The binder covers a surface made mostly of β-strands, where hydrophobic side chains lie among charged ones, with a loop and a few helical residues also contributing. This surface belongs to a PPOX class F420-dependent enzyme from Actinomycetota, and the sequence shown may be a single domain of it.

The target sequence is: MTLNPEVRRAFDSTALAHLATVLPDGSPHSIPLWVGTRGDHIVFLTGPQSRKARNLRRDPRVALSVAPADNPYQPVIVRGRVVEWIEGDAAWEIIDEISTKYIGQPYSREQDRVVLVVEAEHQTVGLT

The binder is a nanobody (VHH), which starts as: QVQLQESGGGLVQAGGSLRLSCTTSGFTFKRYTMSWFRQAPGEEREFVGAIGRTGLSTDYADSVKGRFTISRDNAKNTFYLQMNSLKTEDTAVYYCAAKRTVLSLRASESKYDYWGQGTQVTVSS

The two are predicted to dock like this:
Amino acid sequence: MTLNPEVRRAFDSTALAHLATVLPDGSPHSIPLWVGTRGDHIVFLTGPQSRKARNLRRDPRVALSVAPADNPYQPVIVRGRVVEWIEGDAAWEIIDEISTKYIGQPYSREQDRVVLVVEAEHQTVGLT
Amino acid sequence: QVQLQESGGGLVQAGGSLRLSCTTSGFTFKRYTMSWFRQAPGEEREFVGAIGRTGLSTDYADSVKGRFTISRDNAKNTFYLQMNSLKTEDTAVYYCAAKRTVLSLRASESKYDYWGQGTQVTVSS
């Protein structure tokens, strides 16, 4: 699904995204995180044994929201699923780009990280 | 009917290049991880490289890193292997294969749902 321009702008900004995943008992889990885009996909990094990673191995469904700092009353909301897990050098290229966007420098290699790729299935702009 | 058809194999001198194609039909190509395997005479089939369904991730066997490049075109249901700086050790039958998974690029042969018939690559010294 092609990303709406306002959705792309929000996920390319320095605002945090809020990721929802599904716990083993079906209840929701939510956590803020760094995000970016690659083409029409939303990408994020995580530890391979994190709660969100374990949830997404079992159930790939996600919801993501961003409230841009310059327009907090027009948030963007995406529902979709993780369609790809990226490791190694390809992951670290994406990780460093995301890190540079948020903090101006590459990401530390002290701990392992994977990149998860989200395909959007629904996109919403605004509250009204 | 699922089909995977390799093309582009042939005879090439060491140091040369070849480009293999795998044209597919009968399944939802964009939902699959695509891989190249190869088998030299008397040897087990070995992994060459893989590309994820979005094209954002690739993995290569150490023996081909820096010389081989995998790419895909989801609009054409085709993926490719560009082979540069070929060596006599690259002589083998090359197979394309498809698996449906989001968790890893590399897997054992038993995890692949569909296989092509193979194309011969012969590198002469």
């Amino acid at each position: 699904m092609t990303l709406n321009p306002e959705v792309r702008r929000a996920f390319d900004s320095t605002a945090l995204a809020h990721l929802a995943t599904v716990l083993p008992d079906g209840s929701p889990h939510s956590i803020p995180l760094w995000v970016g885009t690659r083409g029409d996909h939303i990408v994020f990094l995580t530890g391979p044994q994190s709660r969100k990673a374990r949830n997404l191995r079992r159930d790939p469904r996600v919801a993501l929201s961003v409230a841009p700092a310059d327009n907090p009353y027009q948030p963007v909301i995406v529902r979709g699923r993780v369609v790809e897990w990226i490791e190694g050098d390809a992951a670290w290229e994406i990780i460093d780009e995301i890190s540079t966007k948020y903090i101006g420098q590459p990401y530390s290699r002290e701990q392992d990280r994977v990149v998860l790729v989200v395909e959007a299935e629904h996109q919403t702009v605004g509250l009204t | 009917q699922v089909q995977l058809q390799e093309s582009g194999g042939g005879l090439v001198q060491a140091g040369g290049s070849l480009r293999l194609s795998c044209t597919t039909s009968g399944f939802t190509f964009k939902r699959y991880t695509m891989s190249w395997f190869r088998q030299a005479p008397g040897e087990e089939r070995e992994f060459v490289g893989a590309i994820g369904r979005t094209g954002l991730s690739t993995d290569y066997a150490d023996s081909v890193k820096g010389r081989f490049t995998i790419s895909r075109d989801n609009a054409k249901n085709t993926f490719y292997l560009q082979m540069n700086s070929l060596k006599t050790e690259d002589t083998a039958v090359y197979y394309c294969a498809a698996k449906r998974t989001v968790l890893s690029l590399r897997a054992s042969e038993s995890k692949y749902d569909y296989w092509g018939q193979g194309t011969q690559v012969t590198v002469s010294s």

Residues are numbered sequentially along each chain, not by an antibody scheme. Every structure and binding outcome here comes from computation rather than experiment.

The first mutant carries p.Leu103Trp in the binder's CDR3 and is predicted to bind about as well as the starting design. Leu103 rests against target Trp85, and the larger tryptophan keeps that contact while also reaching target Arg57. The extra bulk brings no evident benefit, so the starting design remains the running best.

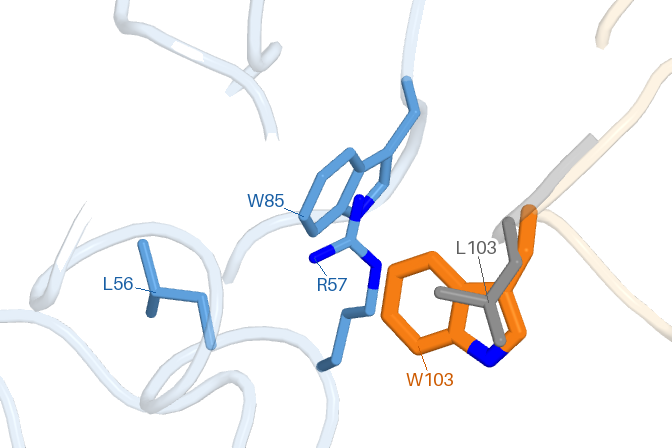
Binder p.Leu103Trp is shown with target Leu56, Arg57 and Trp85, with the old side chain in gray, the new one in orange and target residues in blue. Only one of the repeated predictions is pictured each time, with dashes for its possible hydrogen bonds; the text goes by what most predictions agree on, which may be fewer bonds.

Combining p.Arg53Ile, p.Leu56Ile and p.Ser57Phe in CDR2 is predicted to weaken binding. In the running best, Arg53 touches target Val83, makes a backbone hydrogen bond to Glu84 and forms a salt bridge with Glu119. Binder Leu56 lies against target Arg38, Ile86 and Val117, and binder Ser57 also meets Ile86. The mutant cannot be placed reliably on the target, so its contacts are unknown and no single mutation can be blamed. All three are dropped.

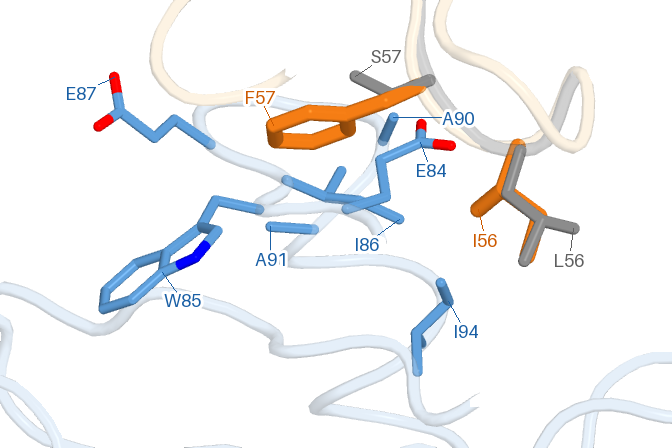
Binder p.Ser57Phe and p.Leu56Ile are overlaid on the earlier pose, near target Glu84, Trp85, Ile86 and Glu87.

On its own, p.Ser57Ile is expected to reduce affinity. Again no dependable pose emerges. Serine is small and polar, and a branched hydrocarbon may fit poorly in its place beside target Ile86. The binder keeps Ser57.

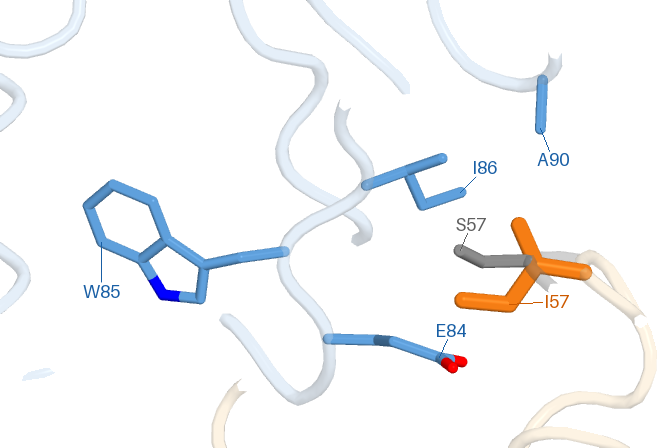
Binder p.Ser57Ile is shown beside target Glu84, Trp85, Ile86 and Ala90.

With p.Arg53Asn in CDR2, predicted affinity increases. Asparagine gives up the salt bridge to target Glu119, but keeps the backbone hydrogen bond to Glu84 and adds a hydrogen bond to the backbone of Val83. Meanwhile, Lys30 and Arg31 in the binder's CDR1 both pair with Glu119, although Arg31 also comes near the like charge of target Arg81. The shorter side chain seems to suit the strand while letting CDR1 take over the charge pairing. This mutant becomes the running best.

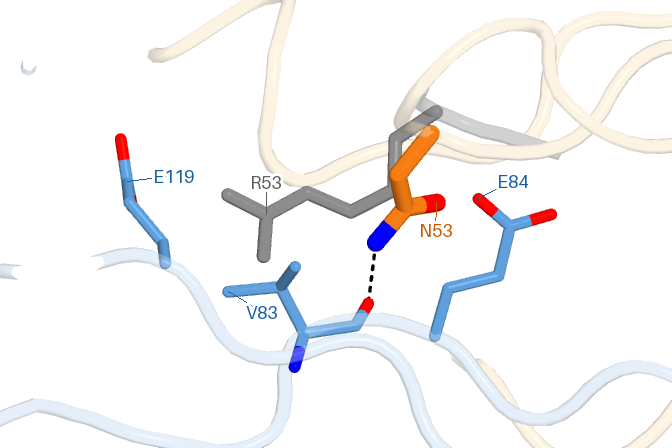
Binder p.Arg53Asn is shown with target Val83, Glu84 and Glu119.

In CDR3, p.Leu103Glu is predicted to improve binding. Glutamate still leans on target Trp85, and now also lies against target Arg57 and forms a salt bridge with it. Tryptophan reaches the same arginine without benefit, which suggests that the opposite charge is what counts. Binder Val102 loses its packing and backbone hydrogen bond with Trp85, but the trade appears worthwhile, and Glu103 is carried forward.

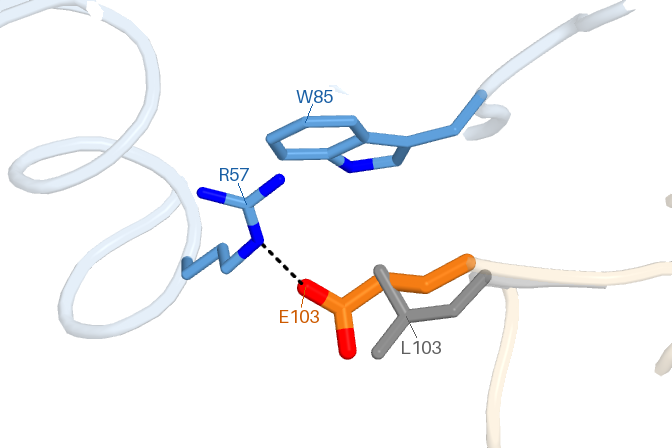
Binder p.Leu103Glu is shown with target Arg57 and Trp85.

The next mutant joins p.Thr54Val in CDR2 with p.Val102Ile and p.Ser104Gly in CDR3, and is predicted to bind better. Val54 loses threonine's side-chain hydrogen bond to target Glu84, retains the backbone bond and the contacts with His41 and Glu84, and adds Val83. Ile102 settles against target Val82, Val83, Glu84 and Trp85, a stretch that valine only grazes. Gly104 brushes target Glu87, whereas serine has no stable partner.

Nearby, binder Asn53 gains packing against Val83, and binder Gly55 and Leu56 gain backbone hydrogen bonds to Glu84. Closer hydrophobic packing along the strand is a plausible explanation, though the three contributions cannot be separated. All three mutations enter the running best.

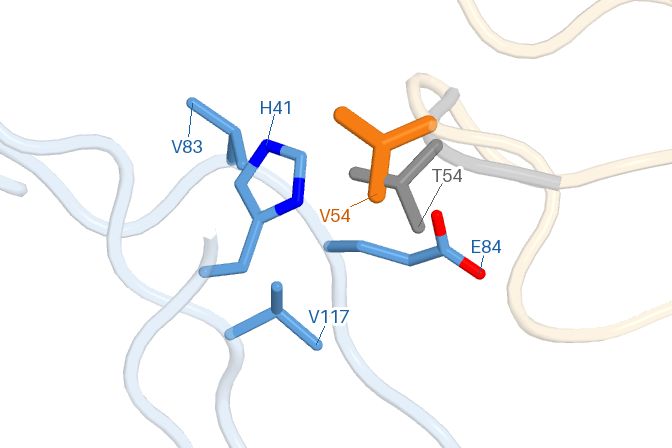
Binder p.Thr54Val is shown among target His41, Val83, Glu84 and Val117.

Together, p.Gly52Asp and p.Val54Ile in CDR2 are predicted to impair binding severely. Gly52 sits just within reach of target Glu84, and Val54 already fits against target His41, Val83 and Glu84. The mutant has no trustworthy pose. Aspartate might crowd or repel Glu84, and isoleucine might be too large for its site. Neither is kept.

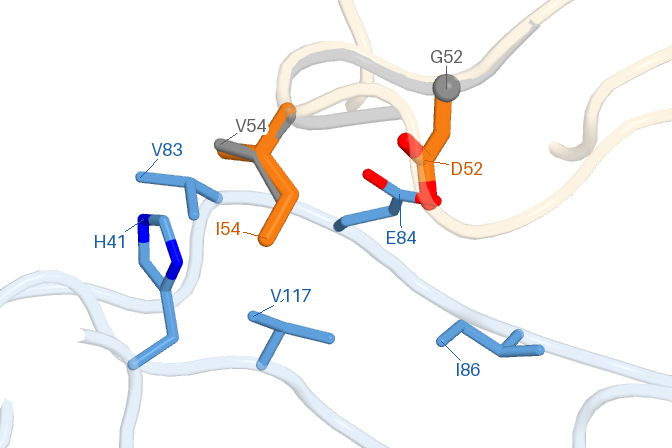
Binder p.Val54Ile and p.Gly52Asp are overlaid on the earlier pose, with target His41, Val83, Glu84, Ile86 and Val117.

Pairing p.Thr33Val in CDR1 with p.Asn53Ser in CDR2 is expected to enhance affinity. Position 33 makes no lasting target contact with either side chain. Ser53 preserves the hydrogen bond to the backbone of target Val83, while losing asparagine's packing there and its backbone bond to Glu84. These contacts do not explain the gain. Both mutations are carried forward.

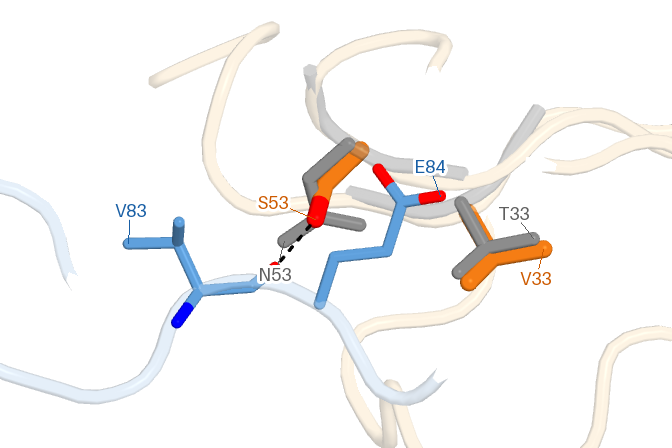
Binder p.Asn53Ser and p.Thr33Val are shown with target Val83 and Glu84.

After p.Ile102Lys in CDR3, predicted affinity decreases sharply. In the running best, Ile102 covers target Val83 and Trp85, whereas lysine only skims Trp85. Binder Leu56 also loses its packing against target Ile86, as does binder Glu103 against target Arg57. A flexible, charged side chain is probably a poor cover for this hydrophobic patch, so Ile102 stays.

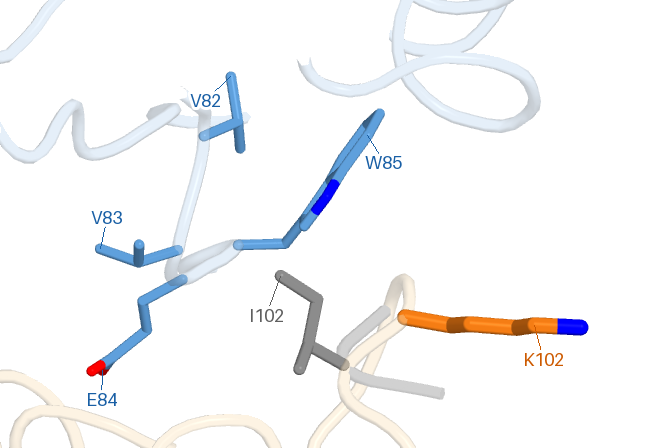
Binder p.Ile102Lys is shown with target Val82, Val83, Glu84 and Trp85.

The CDR2 mutant p.Ser57Lys is predicted to bind far worse. By now Ser57 hydrogen-bonds to target Glu84 through both its backbone and its side chain, and it touches Ile86. Lysine keeps the backbone bond and the Ile86 contact and adds a bond to the backbone of target Glu87, but the side-chain bond to Glu84 disappears. Even the easing of a like-charge approach between binder Glu103 and Glu87 does not compensate. Taken with the isoleucine result, this suggests that a small hydroxyl-bearing residue suits the site, and serine is retained.

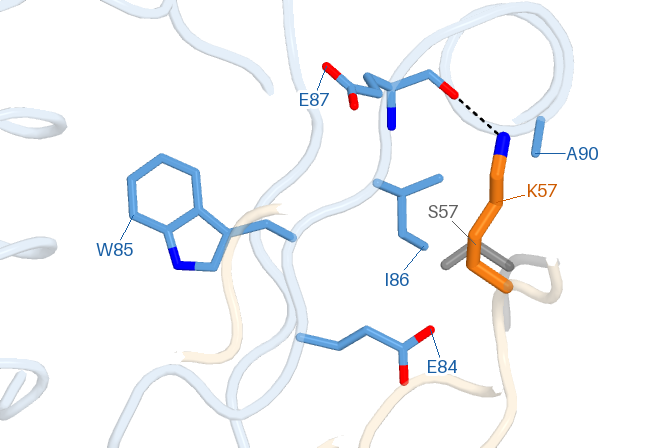
Binder p.Ser57Lys is shown with target Glu84, Trp85, Ile86, Glu87 and Ala90.

Introducing p.Lys30Ser and p.Arg31Asp in CDR1 along with p.Glu103Leu in CDR3 is expected to reduce affinity greatly. In the running best, Lys30 pairs with target Glu119, Arg31 with target Glu119 and Glu121, and Glu103 with target Arg57. None of the replacements holds a steady contact, and binder Leu56 and Ile102 lose their packing against target Ile86 and Val83, respectively. Removing salt bridges from two loops at once is the likely cause, though each mutation's share is unknown. The running best is unchanged.

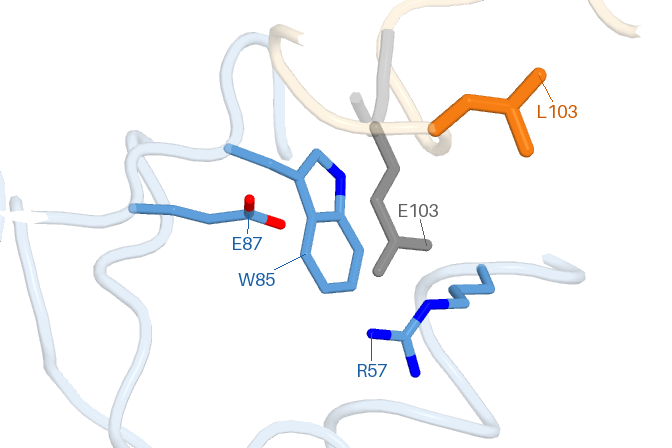
Binder p.Glu103Leu is shown with target Arg57, Trp85 and Glu87.

A mutant with p.Gly52Ala in CDR2 and p.Gly104Asp in CDR3 is predicted to bind much worse. Alanine presses against target Glu84, which glycine scarcely reaches. Asp104 loses glycine's light contact with target Glu87, and neighboring binder Glu103 loses its salt bridge to target Arg57. Crowding at position 52, a disturbed CDR3 or both could be responsible. Both glycines stay.

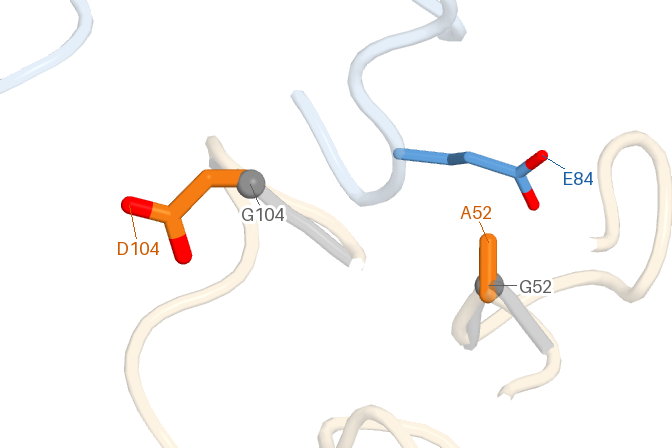
Binder p.Gly52Ala and p.Gly104Asp are shown with target Glu84.

In CDR1, p.Arg31Tyr is predicted to weaken binding substantially. Tyrosine lies against target Arg81 and Val83 and removes the like-charge encounter with Arg81, but it forfeits the salt bridges to Glu119 and Glu121. CDR3 contacts change too: Thr101 gains a hydrogen bond to the backbone of target Val83, while Ile102 loses Val83 and Glu103 loses target Arg57. Arginine's attraction to the two glutamates apparently outweighs the nearby repulsion, and Arg31 is kept.

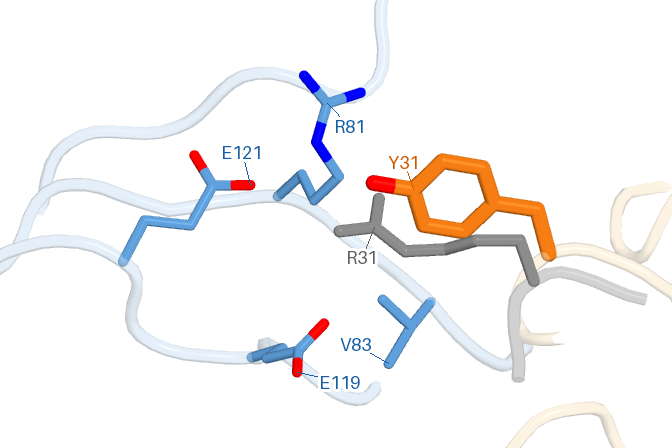
Binder p.Arg31Tyr is shown with target Arg81, Val83, Glu119 and Glu121.

When p.Arg31Asp accompanies the CDR2 reversions p.Ser53Arg and p.Val54Thr, predicted affinity decreases. Asp31 loses all of arginine's target contacts. Arg53 trades serine's hydrogen bond to target Val83 for packing there and a backbone bond to Glu84, without recovering its original salt bridge. Thr54 regains its side-chain bond to Glu84 but loses Val83, and binder Gly55 and Leu56 lose their backbone bonds to Glu84. Lost charge pairing and a looser CDR2 may both contribute. None of these mutations is adopted.

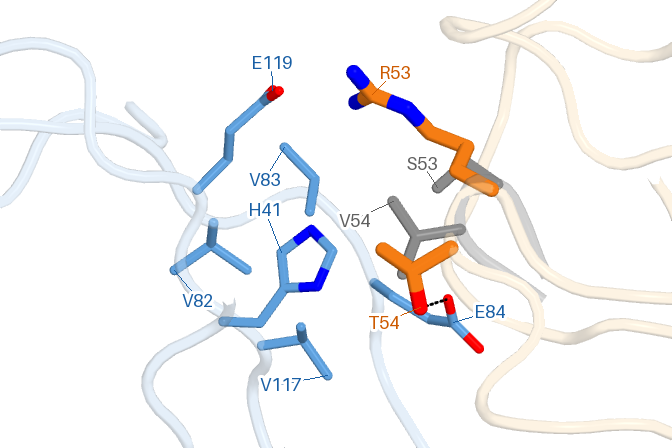
Binder p.Val54Thr and p.Ser53Arg are shown with target His41, Val83, Glu84 and Glu119 among their neighbors.

By itself, p.Gly52Ser in CDR2 is predicted to impair binding severely. Glycine makes only glancing contact with target Glu84, and the serine mutant yields no reliable pose. Every mutant with a side chain here fares badly, suggesting that the loop needs the space or backbone freedom that glycine provides. Gly52 remains.

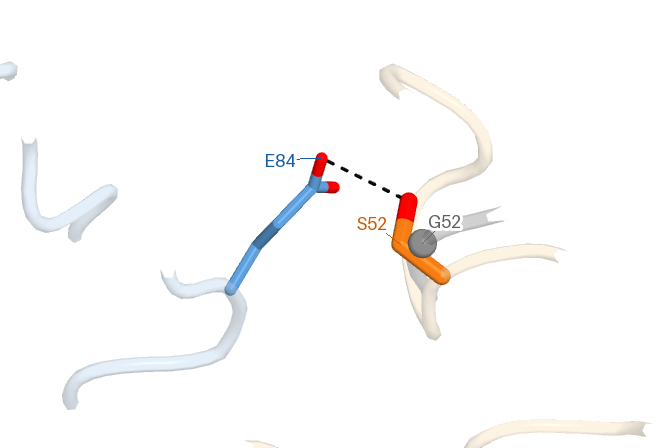
Binder p.Gly52Ser is shown beside target Glu84.

The best design overall carries p.Thr33Val, p.Arg53Ser, p.Thr54Val, p.Val102Ile, p.Leu103Glu and p.Ser104Gly. It is predicted to bind far better than the starting design, and its interface is modelled with confidence.

Its sequence is: QVQLQESGGGLVQAGGSLRLSCTTSGFTFKRYVMSWFRQAPGEEREFVGAIGSVGLSTDYADSVKGRFTISRDNAKNTFYLQMNSLKTEDTAVYYCAAKRTIEGLRASESKYDYWGQGTQVTVSS

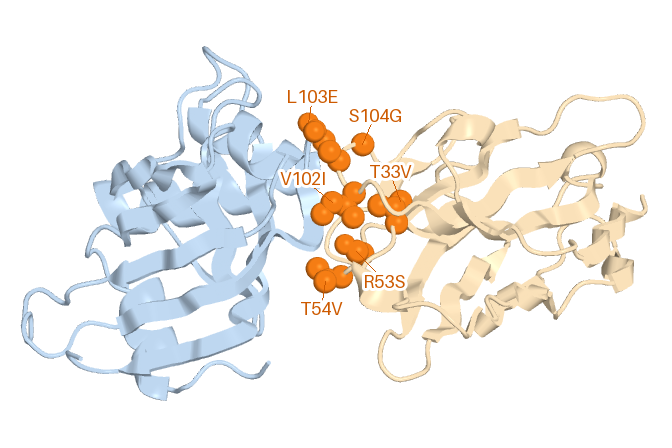
The final complex is shown with the target in pale blue, the binder in pale orange and the side chains that differ from the start as orange spheres.

Against this target, the predictions favor a CDR2 that hugs the strand around target Glu84, with backbone hydrogen bonds from binder positions 54 to 57. That loop does best with glycine at 52, a small polar residue at 53 to bond with the backbone of target Val83, and serine at 57. Binder Val54 supplies packing against target His41 and Val83, and binder Leu56 against target Ile86 and Val117.

In CDR1, the predictions favor positive charges at 30 and 31, facing target Glu119 and Glu121. In CDR3, they favor hydrophobic isoleucine at 102 over target Val83 and Trp85, and glutamate at 103 opposite target Arg57. Binder Val33 and Gly104 accompany predicted gains, but their own value is unresolved. The changes to avoid are adding a side chain at 52, enlarging 57, placing lysine on the hydrophobic patch at 102, and removing the salt bridges of CDR1 or CDR3.